Mutating a minibinder against a Rhodopirellula efflux protein

The starting design is a 90-residue minibinder with no reliably predicted way of sitting on its target, an outer membrane efflux protein from Rhodopirellula, or possibly one domain of it. All structures and binding changes here are computed, and none is measured at the bench.

Target: MVLLAMTFAFTANSDEPTEEKSALSFNTSDIGKELLDTLADSYELRFQEYRSGRSGPARLLEINRELYEQQRESVAADQRLIVAEQFLARAKEINAIAEIHLKHGTGTRMDLLDTRASQLRATIELENVAAL

Starting design: MIREYRFGPITYIVIIDQDDFGDNEYFVRVRVRVEDEEGNLINYFFFSFPSDRPLSDDELEDLARDGLDYVRDRVDDYIDDFFRDLRRSR

Predicted structure:
């Protein structure tokens, strides 16, 4: 059950004009959109902290996973492949930066291994999604 | 670089960054935010690839258009399904 200012209602949808947003969307959809926006913004802020070397990758890896999970639940089944590809793309970038940090002495081998493991998990997830 | 494109009720915001890590190591990041008329994020796409040289302004413009076109093909189908699901959930 749903959102918009739904004094409009809980009337049966079959009688409402199609141009009206189905109104009370509630609300799970509205919360899901807010969560997606929050995770995307959080990912970008954490990415900047990580890229600059002000933080390690651990929280960014968690946010990458959470963002993926929210996207996966928000799209139709035939779009889950592209969402899994996006998850892997972000994991690859995080690992590539860990390699650069290690080369420049500003990161640790533990960070490199953690980001590599995350990239491998995202690869497995993509393979699993592609097999469906 | 930031470009905004509007098609009906949907706005696409394409953001391209080139990160220079030195030693001819660059990462080009393309982010596409898909927003409804109220500014709510409907979806978010990310593409990243390495480069051994910076991309020219013309190459960045081409990349922005390619990213937009790729995402639009996916989003048009997604938006139709998304609104149908909202109506049924009520």

Each variant is built on the best design so far, the reference, and compared with it. Mutations are always in the binder.

1. Glu25 to Asp, in strand 3, and Asn40 to Arg, in a loop, confer a predicted affinity far above that of the starting design. The binder now has a defined pose. Asp25 forms a salt bridge with target Lys103 and a hydrogen bond to target His104. Arg40 pairs with target Asp30, though it also lies near the like charge of Lys33. Both mutations find complementary partners, so the credit cannot be divided. This variant becomes the reference.

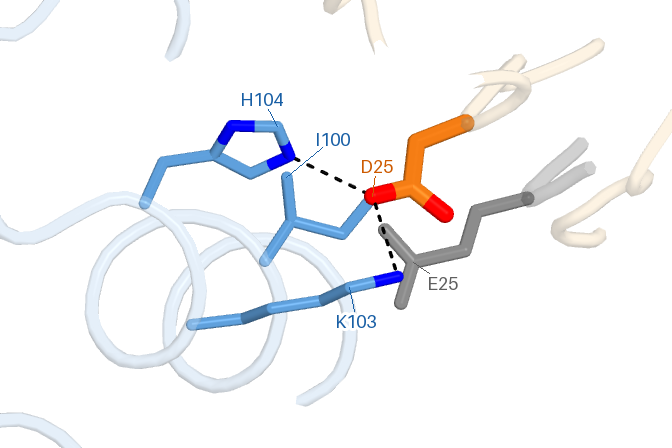
Glu25 to Asp beside target Ile100, Lys103 and His104, with the old side chain gray, the new one orange and target residues blue. In every panel, a dashed line is a polar contact in that particular model; the description keeps to bonds found in a majority of the models.

2. With Arg31 to Glu, in strand 3, and Glu37 to Met, in a loop, the complex is predicted to be far less tight. Arg31 had formed a salt bridge with target Glu44, whereas Glu31 only grazes target Met1 in a different pose. Position 37 has no lasting contact either way. Reversing the charge opposite a carboxylate is the likelier cause, although it is not isolated here.

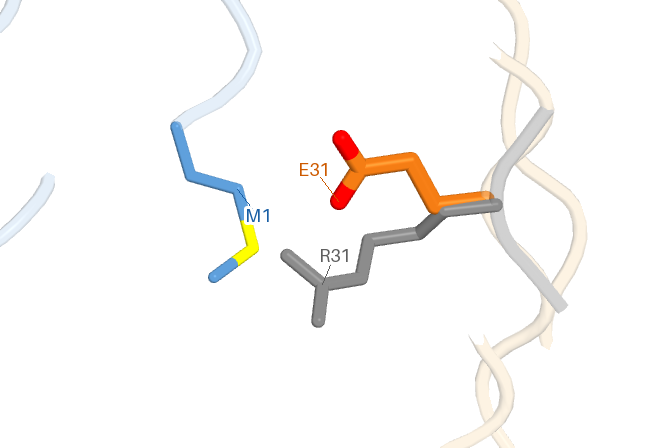
Arg31 to Glu near target Met1, with the old binder laid onto the new pose.

3. Bearing Phe46 to Tyr, in strand 4, the binder is predicted to bind more strongly. The backbone hydrogen bond to target Gln86 persists, while the ring trades target Ala89 and Glu93 for Tyr43 and stays against Arg90. As the pose adjusts, binder Ser48 loses its hydrogen bond to Glu93, but binder Phe27 reaches target Ile100, Arg29 meets Glu93 and Arg74 pairs with Glu85. The added hydroxyl has no evident partner, so the benefit probably comes from this reseating. Tyr46 is carried forward.

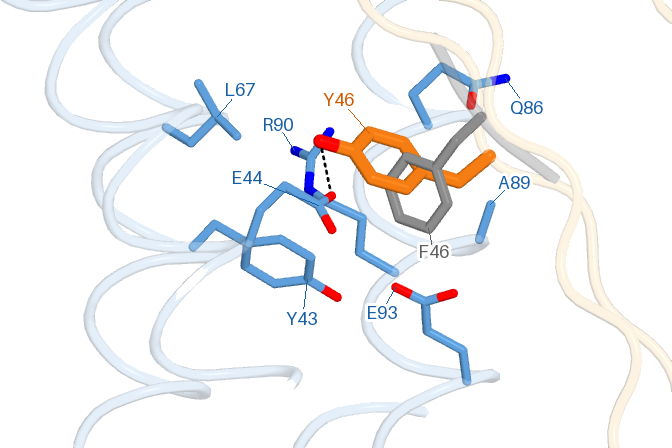
Phe46 to Tyr among target residues including Tyr43, Gln86, Ala89, Arg90 and Glu93.

4. Carrying Asn43 to Tyr, in a loop, and Tyr78 to Lys, in helix 1, the binder is expected to attach far less firmly. Asn43's hydrogen bond to target Gln71 gives way to glancing contact with Gln79 and Ile82. Lys78 pairs with target Asp78 but gives up the tyrosine's packing against Val75 and Gln79. Binder Asp25 also loses its hold on target His104. The new salt bridge apparently cannot offset these losses, and either mutation could be responsible.

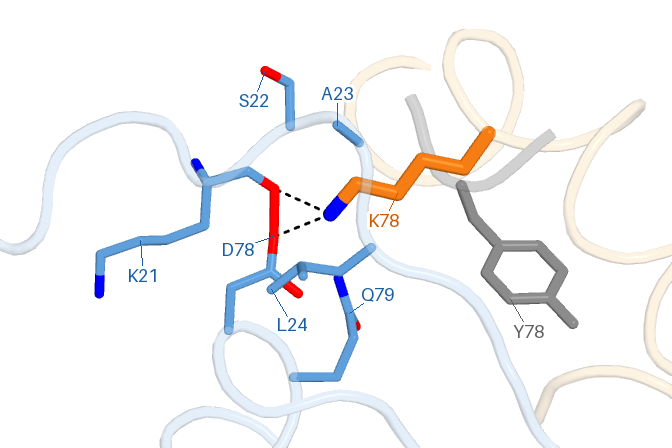
Tyr78 to Lys near target Leu24, Asp78 and Gln79, with the old binder laid onto the new pose.

5. The modelled affinity with Arg31 to His and Tyr78 to Arg falls far short of the reference. His31 still rests against target Glu44 but forms no salt bridge, as expected of a shorter, mostly neutral side chain. Arg78 finds no stable partner in place of target Val75 and Gln79. New ion pairs elsewhere, including binder Asp17 with target Arg51, do not rescue the combination.

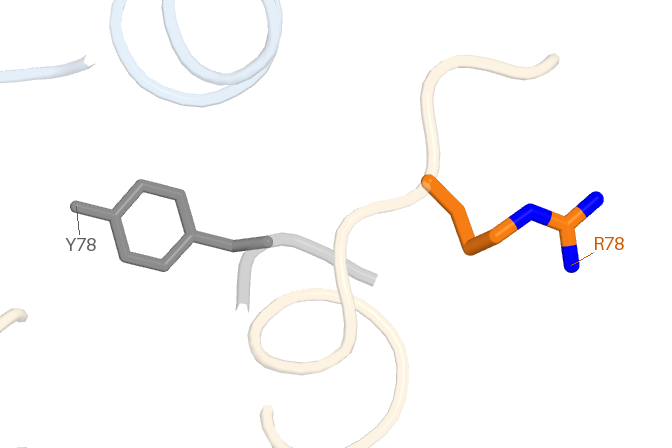
Tyr78 to Arg, with the old binder laid onto the new pose and no target residue close enough to draw.

6. The complex with Arg31 to Lys alone is predicted to be less tight than the reference. Lysine keeps the positive charge yet only brushes target Glu44, and binder Tyr78 slips off target Val75. Charge alone thus seems insufficient. Arginine's reach and broad guanidinium group probably suit this carboxylate, which also fits the glutamate and histidine results.

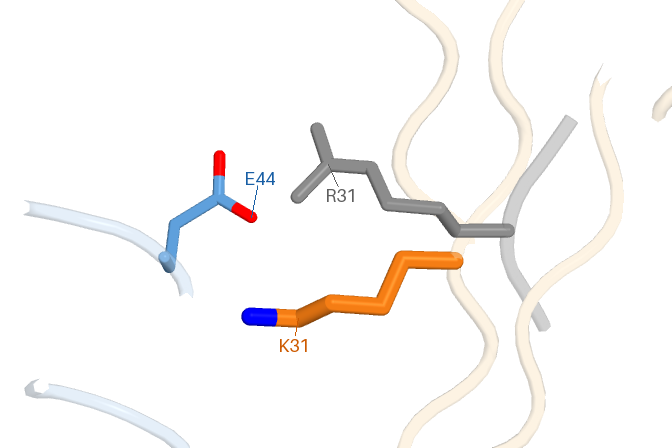
Arg31 to Lys beside target Glu44.

7. With Phe45 to Thr, in strand 4, the binder is predicted to bind less strongly. The phenyl ring had lain against target Ile82 and Gln86, while threonine scarcely reaches Gln86. Binder Arg33, Arg40 and Leu41 also lose their contacts with target Asp37, Asp30 and Leu36, respectively. A small polar side chain probably covers too little of this helical surface.

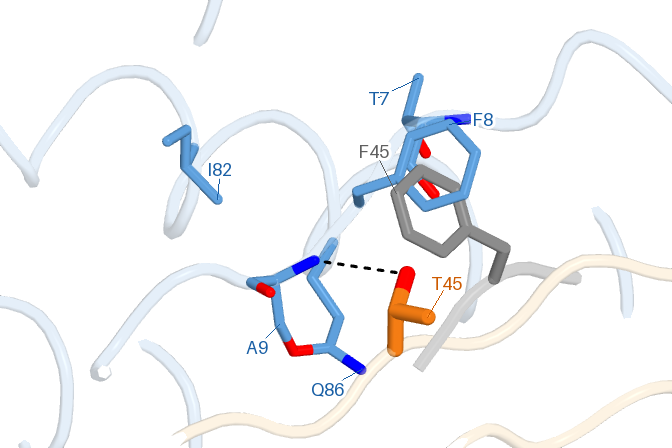
Phe45 to Thr near target Phe8, Ile82 and Gln86.

8. Carrying Phe27 to Lys, in strand 3, and Arg40 to His, the binder is expected to hold far less firmly, and its placement becomes uncertain altogether. In the reference, Phe27 covers target Glu93, Ala96, Ile97 and Ile100, a largely nonpolar patch poorly suited to lysine. Histidine is also unlikely to preserve Arg40's salt bridge with target Asp30. Both changes may contribute.

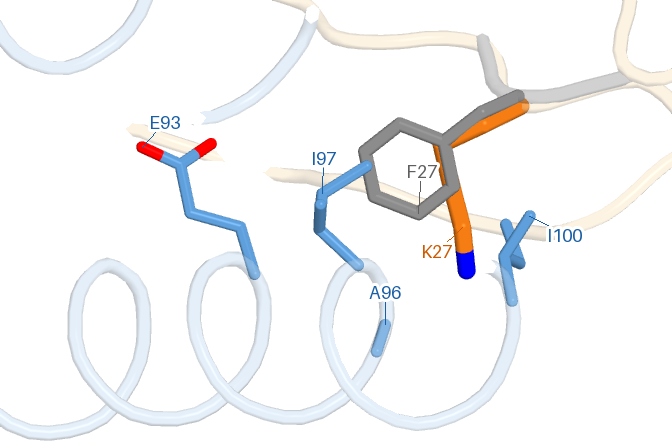
Phe27 to Lys by target Glu93, Ala96, Ile97 and Ile100, with the variant laid onto the earlier design's pose.

9. The predicted affinity conferred by Asp19 to Tyr, in strand 2, and Tyr44 to Pro, in a loop, exceeds that of the reference. Tyr19 gives up the salt bridge with target Arg51 but lies against both Arg51 and Phe47 and hydrogen bonds to Gln48. Pro44 only skims target Ala40, where the tyrosine had packed, and Gln86. Binder Phe21 moves from target Ile97 to His101, and Arg40 switches from target Asp30 to Asp41. Tyr19's broader contact is an appealing explanation, though it is not tested alone. Both mutations enter the reference.

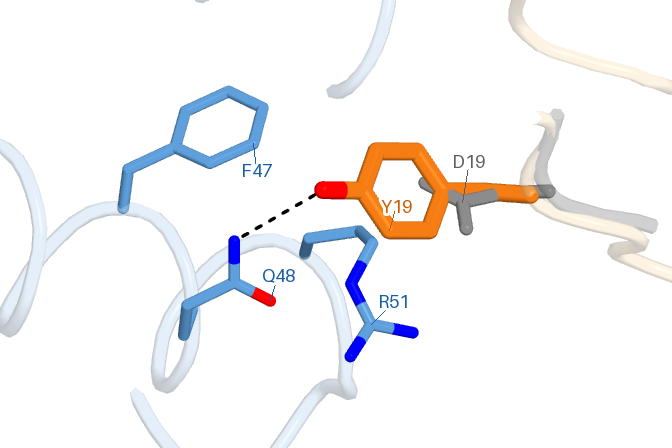
Asp19 to Tyr by target Phe47, Gln48 and Arg51, with the old binder laid onto the new pose.

10. With Val71 to Ser, in helix 1, the modelled complex is less tight. Neither side chain contacts the target consistently, so local contacts do not explain the result. The pose moves, separating binder Arg40 from target Asp41 and binder Tyr46 from target Tyr43. Valine may help support the binder's own fold.

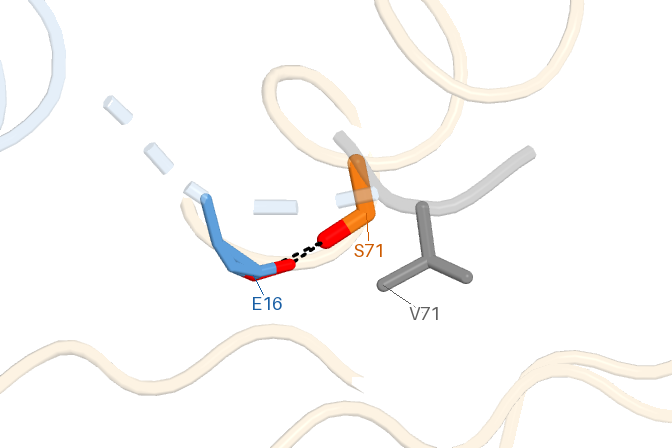
Val71 to Ser with target Glu16.

11. Bearing Arg40 to Asn, a return to the starting residue, the binder is predicted to bind less strongly. The salt bridge with target Asp41 disappears, and asparagine finds no replacement. This isolates a contribution from Arg40, plausibly because a long cationic side chain can reach the acidic residues along this part of the target.

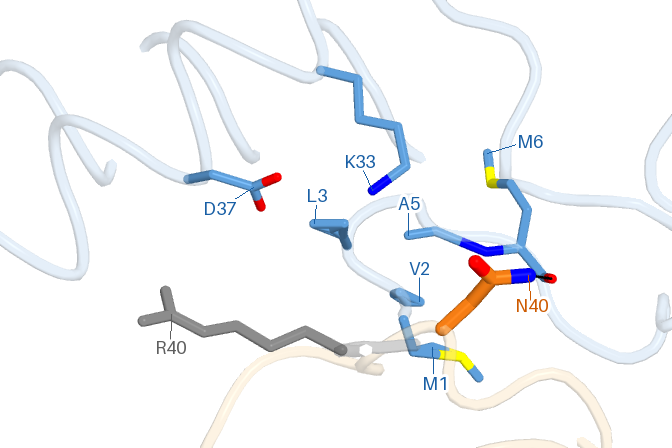
Arg40 to Asn near target residues including Met1, Lys33 and Asp37.

12. Carrying Phe45 to Leu and, in helix 1, Asp77 to Gly, the binder is expected to attach about as firmly as the reference. Leucine keeps the packing against target Gln86 but loses Ile82, and position 77 has no regular target contact. Binder Asn43 and Ser48 gain hydrogen bonds to target Asp37 and Glu93. Leucine seems to supply the nonpolar bulk that threonine lacked. With no clear gain, the reference stands.

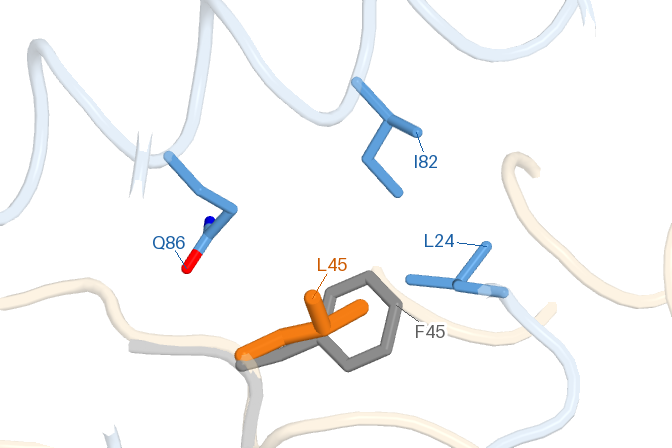
Phe45 to Leu near target Leu24, Ile82 and Gln86.

13. The computed affinity with Pro44 to Ser roughly equals that of the reference. Both residues meet the target only lightly, serine at Gln71 and Gln86. Binder Arg40 loses its salt bridge with target Asp41, while new hydrogen bonds, including binder Tyr46 to target Glu44, may compensate. Proline itself does not appear essential, though it stays in the reference.

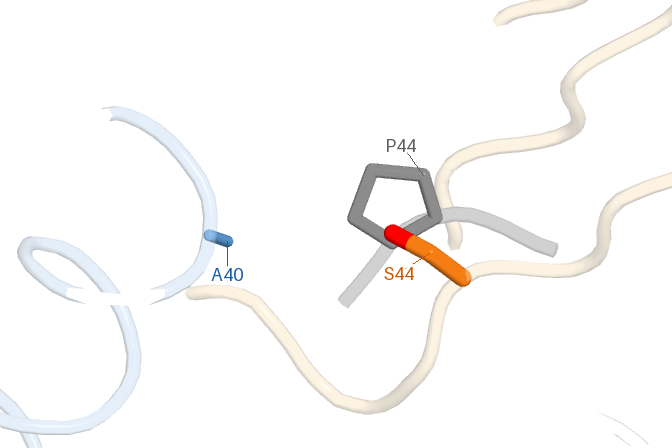
Pro44 to Ser beside target Ala40.

14. The complex with Phe45 to Leu and Asp85 to Glu, in helix 1, is predicted to be about as tight as the reference. Again Leu45 rests on target Gln86 without Ile82, and binder Asn43 and Ser48 gain the same hydrogen bonds. Neither acid at position 85 engages the target. Seeing this with a different accompanying mutation strengthens the case that leucine is tolerated.

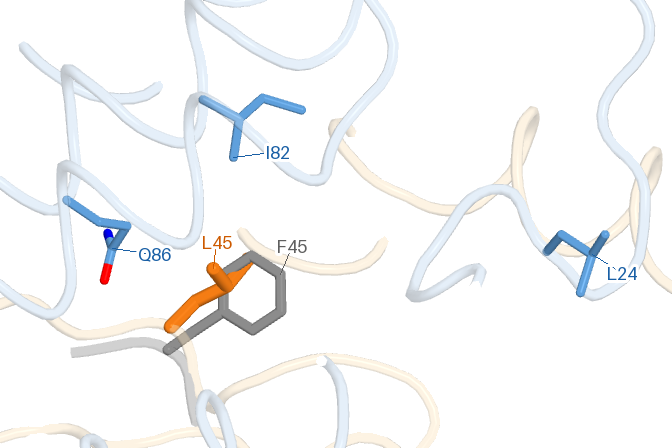
Phe45 to Leu with target Leu24, Ile82 and Gln86.

15. Bearing Arg88 to Ile, near the end of helix 1, the binder has essentially unchanged predicted binding strength. The pose moves somewhat, but neither residue makes a persistent target contact. That is probably why exchanging a charge for a hydrophobe matters so little here.

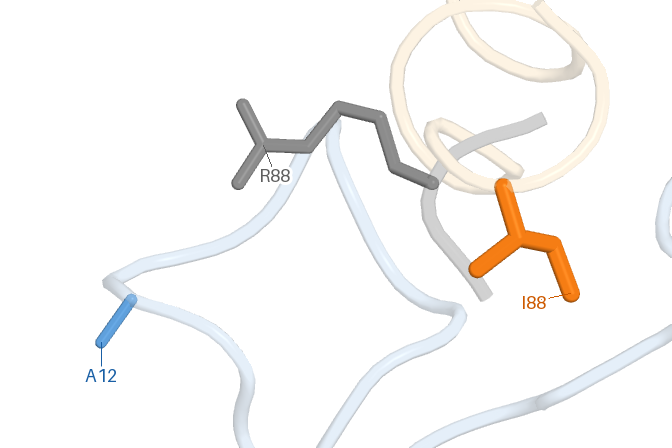
Arg88 to Ile with target Ala12.

16. Carrying Asp85 to Trp, the binder is expected to attach with about equal firmness. The large indole finds no stable contact, just as the aspartate had none. Binder Arg40 adds a backbone hydrogen bond with target Lys33, without evident benefit. Extra bulk seems to offer little when it has nothing to rest against.

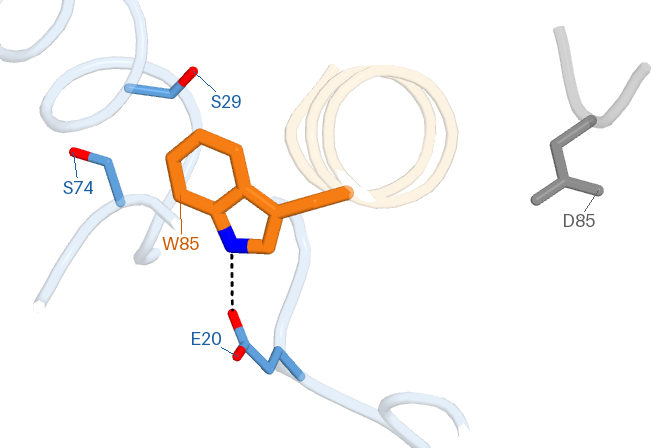
Asp85 to Trp with target Glu20, Ser29 and Ser74, the old binder laid onto the new pose.

17. The predicted affinity conferred by Phe82 to Leu and Arg88 to Leu, both in helix 1, is close to that of the reference. Phe82 had only grazed target Phe8, and neither leucine settles against the target. Binder Arg40 picks up hydrogen bonds with target Lys33 and Asp37. The lost aromatic contact was probably too marginal to matter.

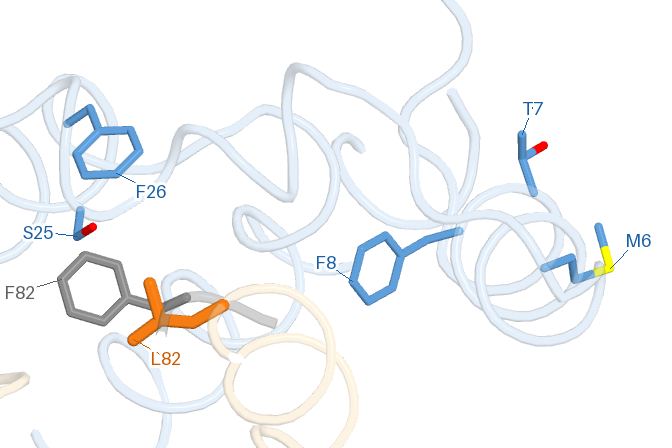
Phe82 to Leu near target Met6, Phe8 and Phe26.

18. With Phe82 to Glu, the modelled complex is about as tight as the reference. The faint contact with target Phe8 goes, the pose holds, and binder Tyr46 gains a hydrogen bond to target Glu44. Tolerance of both leucine and glutamate suggests that position 82 contributes little to the interface.

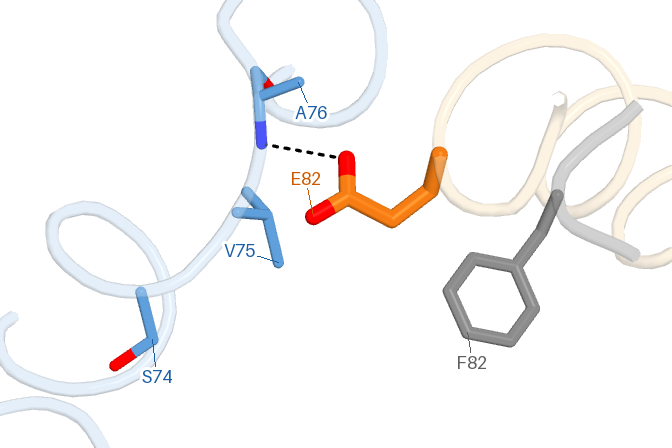
Phe82 to Glu with target Ser74, Val75 and Ala76, the old binder laid onto the new pose.

19. Bearing Asp23 to Ser, in a loop, the binder is predicted to bind with much the same strength. Aspartate had rested against target His104, which serine only brushes, and binder Arg40 again gains hydrogen bonds with target Lys33 and Asp37. The contact from position 23 appears dispensable, perhaps because binder Asp25 also engages His104.

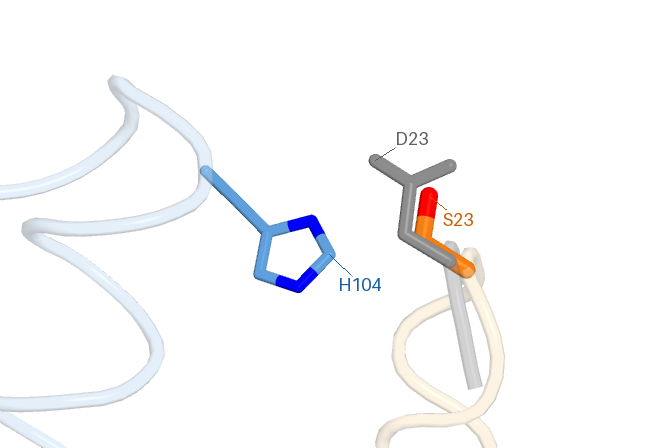
Asp23 to Ser beside target His104.

The best design overall is variant 9, carrying Asp19 to Tyr, Glu25 to Asp, Asn40 to Arg, Tyr44 to Pro and Phe46 to Tyr. Its interface is modelled with confidence, and its predicted binding is far stronger than that of the starting design.

Final design: MIREYRFGPITYIVIIDQYDFGDNDYFVRVRVRVEDEEGRLINPFYFSFPSDRPLSDDELEDLARDGLDYVRDRVDDYIDDFFRDLRRSR

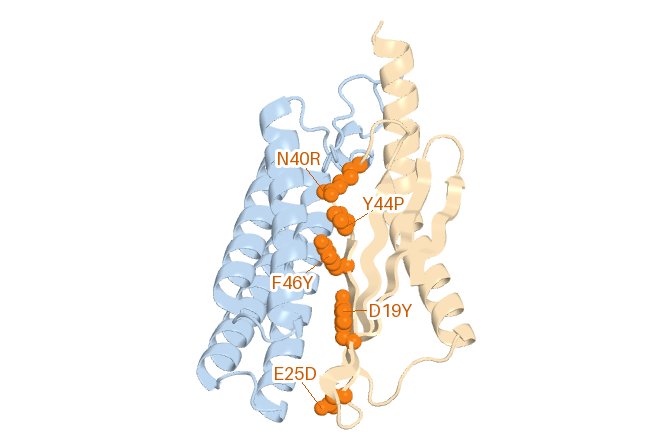
The final complex, with the target pale blue, the binder pale orange and side chains that differ from the start as orange spheres.

On this target, the predictions favor a binder that lays its strands across the helices, with large side chains on the nonpolar patches and matching charges around them. Single mutations give the clearest support to binder Arg31 against target Glu44, Arg40 within reach of target Asp41, and Tyr46 against target Tyr43 and Arg90. Binder position 45 needs nonpolar bulk by target Gln86, either phenylalanine or leucine.

The predictions also favor designs with Phe27 over target Ala96, Ile97 and Ile100, Tyr19 on target Phe47 and Arg51, and Asp25 at target Lys103 and His104, although these were changed only in pairs. Binder Phe21 adds packing against target Ile100 and His101, while Arg29 pairs with target Glu44 and Glu93, and Arg74 with Glu85. None of those three was mutated.

The changes to avoid are replacing Arg31, even with lysine, returning Arg40 to asparagine, and putting a small polar residue at binder position 45 or 71. Positive charges at binder position 27 or 78 are suspect, but only on the evidence of double mutants. Binder positions 23, 44, 82, 85 and 88 tolerate the substitutions made on the final design, with no predicted gain in affinity.